The target is a bacterial phage head-tail adaptor.

Target sequence: MKAPHFNRKLVLEAPQRVSDGAGGFSEVWQALGVIWGEVLPRGAGREVEASELKLKITVRATPQGAPSRPTAAMRFRDVERLYRIEAVTEAEAAGRYLVCFAKEEVGA

Starting nanobody, numbered sequentially: QLQLVESGGGLVQAGGSMRLSCAASGSVSDYFMGWHRQAPGKQRELVAAIFDGSTYYDDSVKGRFTISRDNTKNTVYLQMNSLKVEDTAVYYCARSLELFNREYDYWGQGTQVTVSS

Every structure and outcome below comes from computation, and none has been measured.

## Variant 1

Q: What does S54Y/L99I, in the binder's CDR2 and CDR3, do?

A: It is predicted to diminish binding sharply. In the baseline, S54 hydrogen-bonds to target Q30, while L99 rests against target Q30 and L32 and pairs its backbone with L32. The variant cannot be placed reliably. Tyrosine's bulk or isoleucine's branching near the backbone could be responsible.

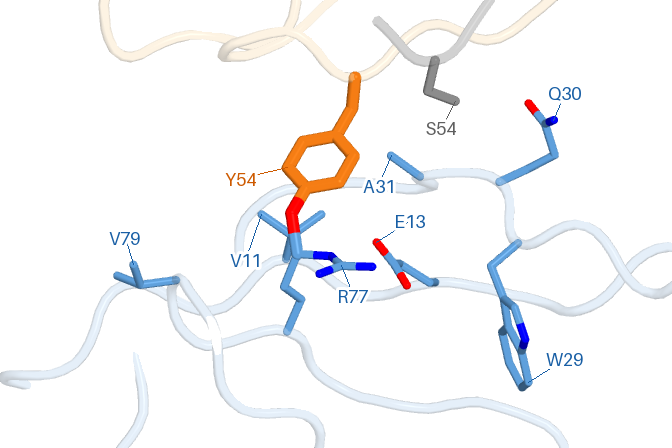
S54Y near target W29, Q30 and A31, with the old side chain gray, the new one orange and target residues blue. Only one of the repeated predictions is pictured each time, with dashes for its possible hydrogen bonds; only those that persist from model to model count as bonds in the text.

## Variant 2

Q: How does F32M/Y56H, in CDR1 and CDR2, compare?

A: Predicted affinity is much lower. Binder F32 covers target A31, L32 and G33, and Y56 grazes target Q30. No dependable binding geometry remains. Flexible methionine may replace a flat ring poorly, though neither mutation is tested alone.

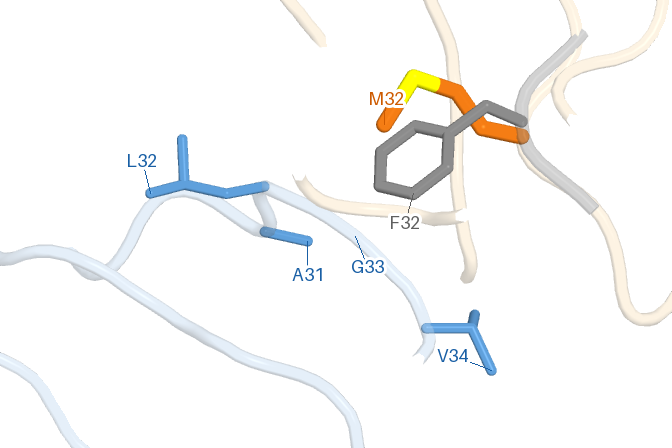
F32M, overlaid on the baseline pose, beside target A31 through V34.

## Variant 3

Q: What happens with L97T in CDR3?

A: Predicted affinity is lower. Binder L97 packs against target V34 and shares a backbone hydrogen bond with it. The new placement is uncertain, but smaller, more polar threonine probably offers valine less hydrophobic surface.

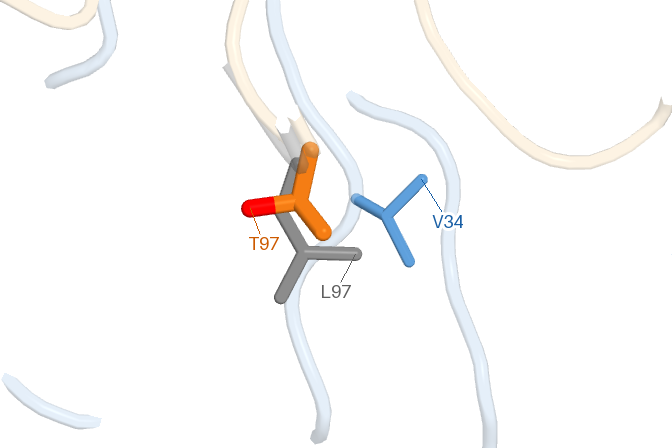
L97T beside target V34.

## Variant 4

Q: What about M33S/L97E/L99P/R102E, spanning CDR1 and CDR3?

A: The set is predicted to diminish binding greatly, and it yields no trustworthy pose. Binder M33 and R102 have no lasting target contacts, whereas L97 and L99 bond to the backbone of target V34 and L32. Proline lacks an amide hydrogen and could disrupt that pairing, but the four effects cannot be separated.

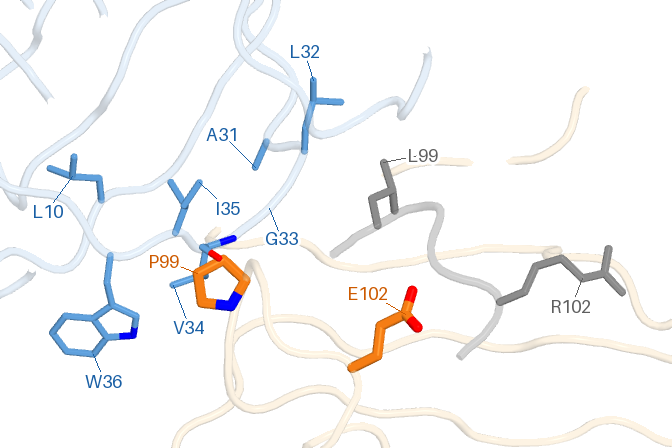
L99P and R102E, overlaid on the baseline pose, with target A31 through W36.

## Variant 5

Q: How does L97D fare?

A: Predicted affinity is far lower. Leucine's contact with target V34 gives way to an unresolved arrangement. Placing a charge against a hydrophobic side chain is costly, which may explain why aspartate fares worse than threonine.

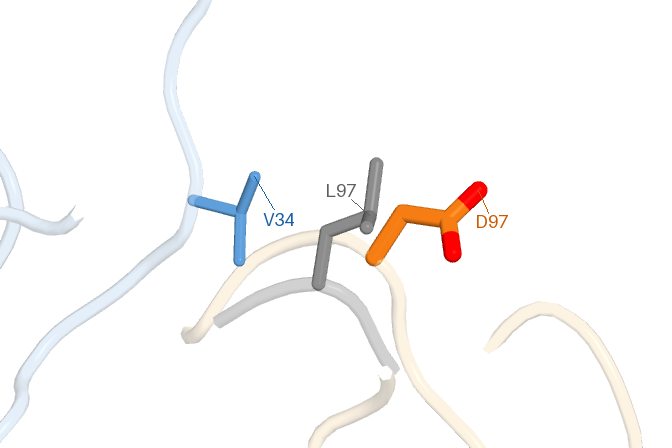
L97D, overlaid on the baseline pose, next to target V34.

## Variant 6

Q: What follows from Y104W in CDR3?

A: It is predicted to diminish binding. Binder Y104 has no consistent target partner and the variant's placement is unclear, so contacts do not explain this result.

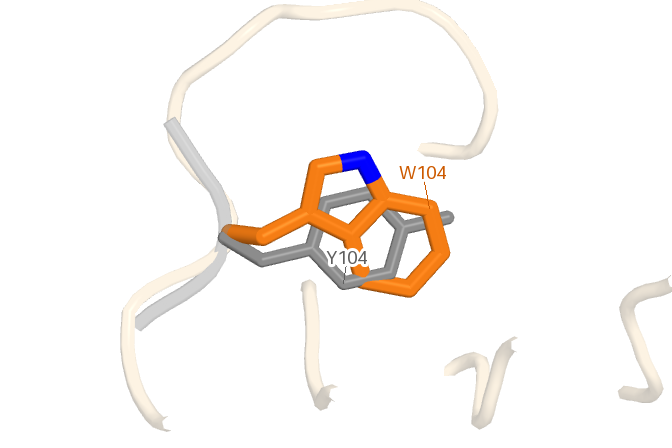
Y104W, overlaid on the baseline pose, with no target residue near enough to draw.

## Variant 7

Q: What does Y56W/L97W, in CDR2 and CDR3, do?

A: The pair is predicted to boost binding and becomes the baseline. Binder W56 packs against target Q30, which tyrosine only brushed. W97 keeps the backbone bond and packing with target V34 and also reaches target W36. The broader rings plausibly bury more surface, although either mutation could supply the gain.

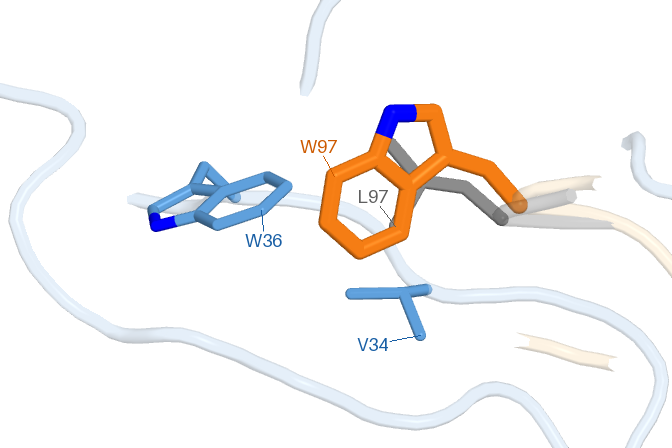
L97W with target V34 and W36.

## Variant 8

Q: How does D30G/S54R, in CDR1 and CDR2, compare?

A: Predicted affinity is much lower. In the new baseline, binder D30 forms a salt bridge with target K9, and S54 lightly touches target W29, Q30 and A31. The variant has no reliable pose. Glycine cannot make the bridge, and arginine may be too large for serine's place.

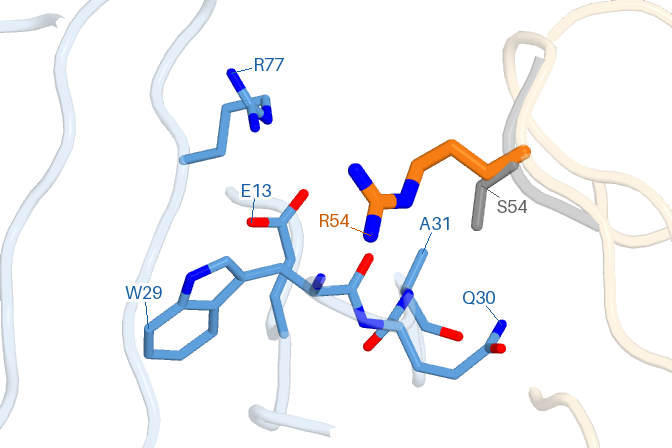
S54R, overlaid on the baseline pose, near target W29, Q30, A31 and R77.

## Variant 9

Q: What is the effect of L99V in CDR3?

A: A large drop in affinity is predicted. Binder L99 lies against target Q30 and L32, while the valine variant cannot be positioned with confidence. Valine is also hydrophobic, so its shorter reach or earlier branching is the likely problem.

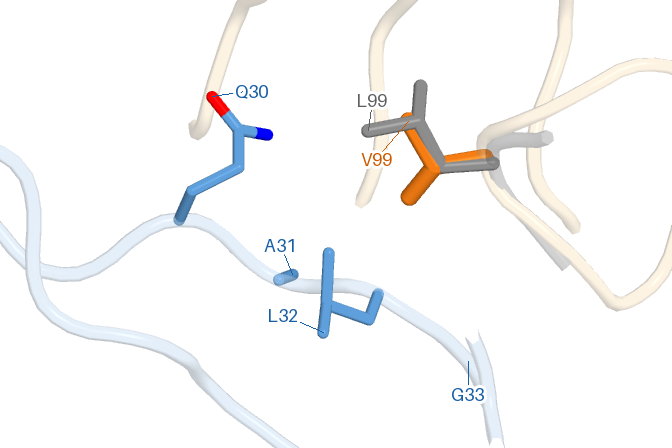
L99V, overlaid on the baseline pose, beside target Q30 through G33.

## Variant 10

Q: And W56Q in CDR2?

A: It is predicted to diminish binding strongly. Binder W56 leans on target Q30, and with glutamine the complex becomes uncertain. A broad ring probably gives Q30 a packing surface that a slender polar chain cannot.

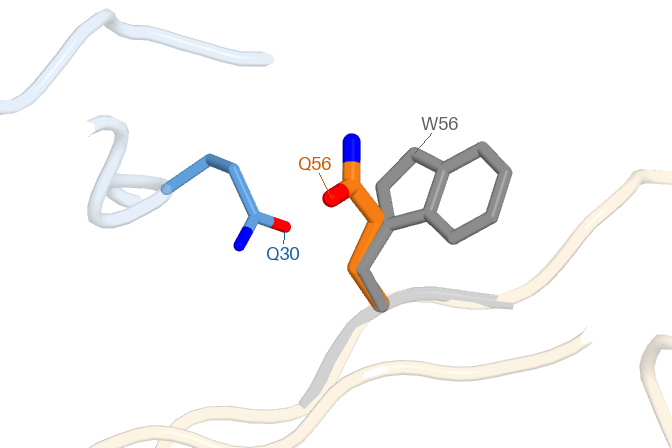
W56Q, overlaid on the baseline pose, next to target Q30.

## Variant 11

Q: What happens with F51N/S54T/T55S/L99V, across CDR2 and CDR3?

A: Predicted affinity is far lower, with no settled pose. Binder F51 contacts target V11, A31 and V34, a hydrophobic patch that should suit asparagine poorly, while S54 and T55 only skim the target. However, L99V alone already causes a large predicted loss, so the other mutations cannot be judged.

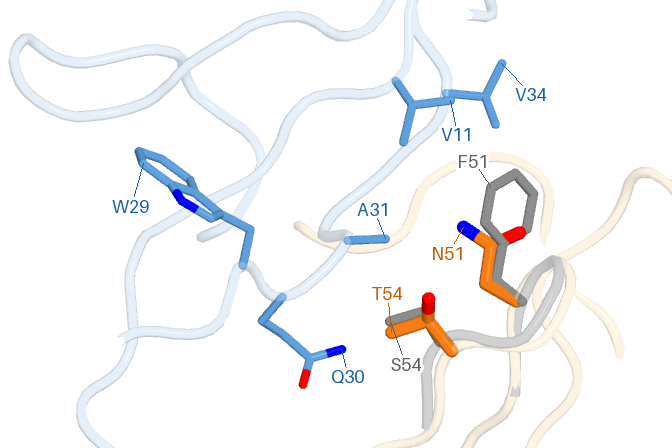
F51N and S54T, overlaid on the baseline pose, with target V11, Q30, A31 and V34.

## Variant 12

Q: What does D52E in CDR2 do?

A: Predicted affinity is higher, and the mutation joins the baseline. Binder D52 has no stable target contact, but E52 forms a salt bridge with target R77. The extra methylene apparently brings the same negative charge within reach.

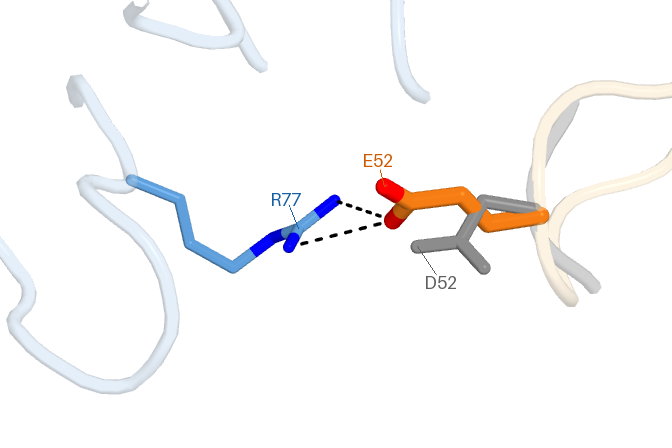
D52E beside target R77.

## Variant 13

Q: How does S96G/W97L/E98L/E103G, all in CDR3, fare?

A: The combination is predicted to boost binding and is carried forward. In this baseline, binder W97 contacts target V34 but no longer W36, and leucine preserves both the packing and the backbone bond. E98 touches target G33 and S68 and hydrogen-bonds to the latter, whereas L98 simply packs against S68. Positions 96 and 103 lack persistent contacts before and after. The contacts do not explain the gain, and no single mutation can be credited.

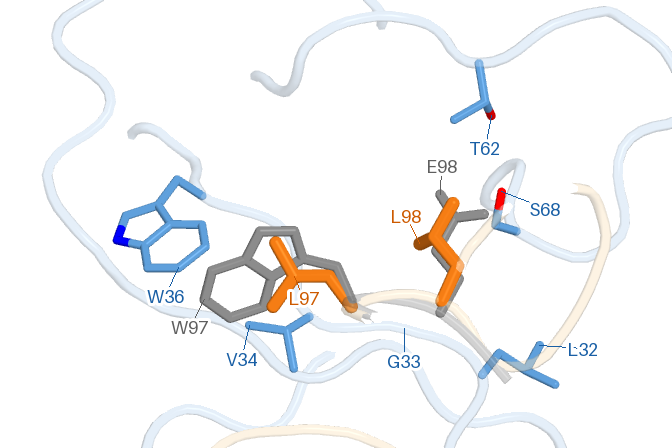
E98L and W97L with target G33, V34, W36 and S68.

## Variant 14

Q: What about D30F/S54H, in CDR1 and CDR2?

A: Predicted affinity is much lower. Binder D30's salt bridge to target K9 becomes a glancing contact. S54, which now hydrogen-bonds to target Q30 and the backbone of A31, gives way to a histidine that merely brushes target W29. Either loss of polar pairing could matter.

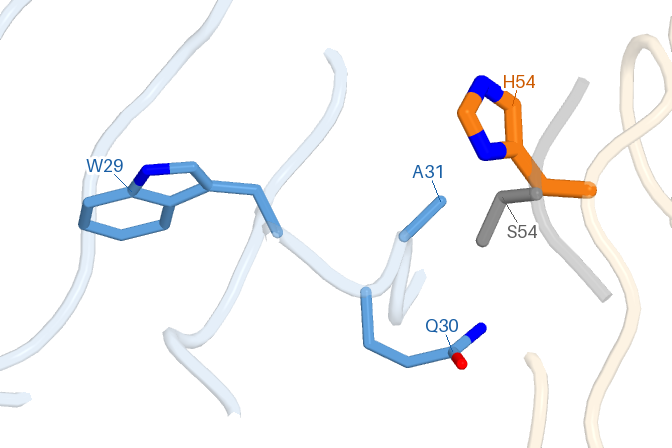
S54H near target W29, Q30 and A31.

## Variant 15

Q: What is the effect of S54G?

A: It is predicted to diminish binding. Glycine loses serine's hydrogen bonds to target Q30 and A31 and makes no lasting contact in their place, suggesting that the hydroxyl contributes something beyond small size.

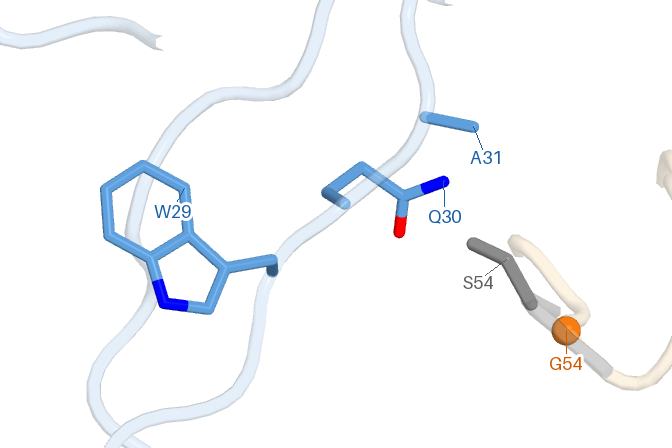
S54G near target W29, Q30 and A31.

## Variant 16

Q: How does S54F compare with the baseline?

A: Predicted affinity is far lower. Binder F54 packs against target A31 but lacks serine's hydrogen bonds. Glycine lacks them too at less cost, so the ring's bulk probably adds a penalty.

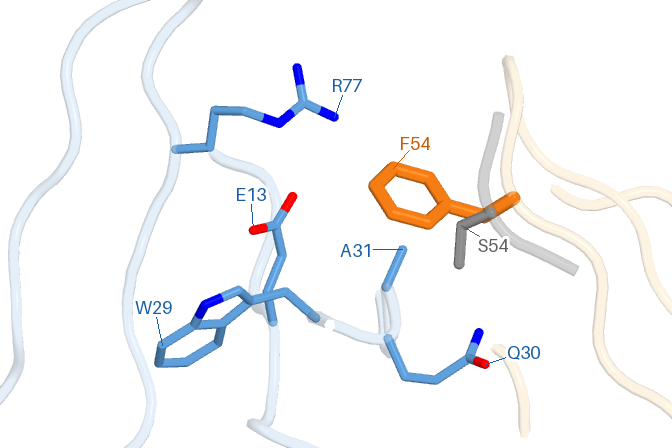
S54F among target E13, W29, Q30, A31 and R77.

## What the predictions favor

The best design is variant 13, which carries D52E/Y56W/S96G/E98L/E103G relative to the start, with position 97 back at leucine. Its predicted affinity is far higher than the starting nanobody's, and its interface is modelled with moderate confidence.

Final sequence: QLQLVESGGGLVQAGGSMRLSCAASGSVSDYFMGWHRQAPGKQRELVAAIFEGSTWYDDSVKGRFTISRDNTKNTVYLQMNSLKVEDTAVYYCARGLLLFNRGYDYWGQGTQVTVSS

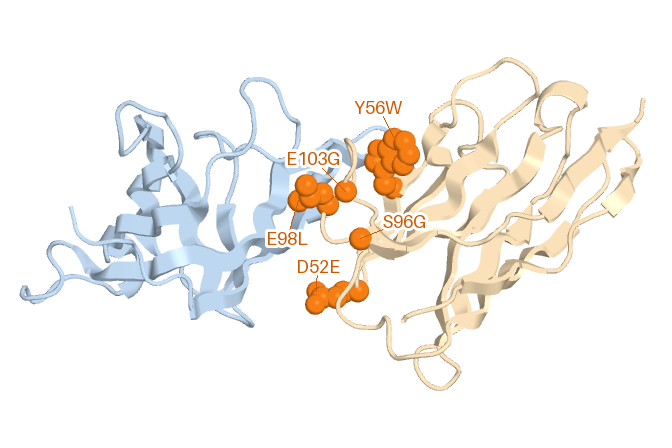
The final complex, with the target pale blue, the binder pale orange and side chains that differ from the start as orange spheres.

The predictions favor a binder that covers the target strand from Q30 to V34 with hydrophobic side chains and pairs with its backbone. Binder L97 and L99 do both, at target V34 and L32. Position 97 accommodates leucine or tryptophan, while position 99 does best with leucine. The binder's aromatic F32 covers target A31 through G33, F51 meets the V11, A31 and V34 patch, and W56 lies against Q30. Nearby, binder L98 rests on target loop residue S68, and F100 and N101 on P67.

Around this core, the favored polar residues are binder D30 facing target K9, the longer acid E52 reaching target R77, and a small, hydrogen-bonding S54 beside target Q30 and A31.

Single mutations argue against threonine or aspartate at binder position 97, valine at 99, glutamine at 56, glycine or phenylalanine at 54, and tryptophan at 104. The case for keeping D30, F32 and F51 is less direct, resting on modelled contacts and on variants with several mutations.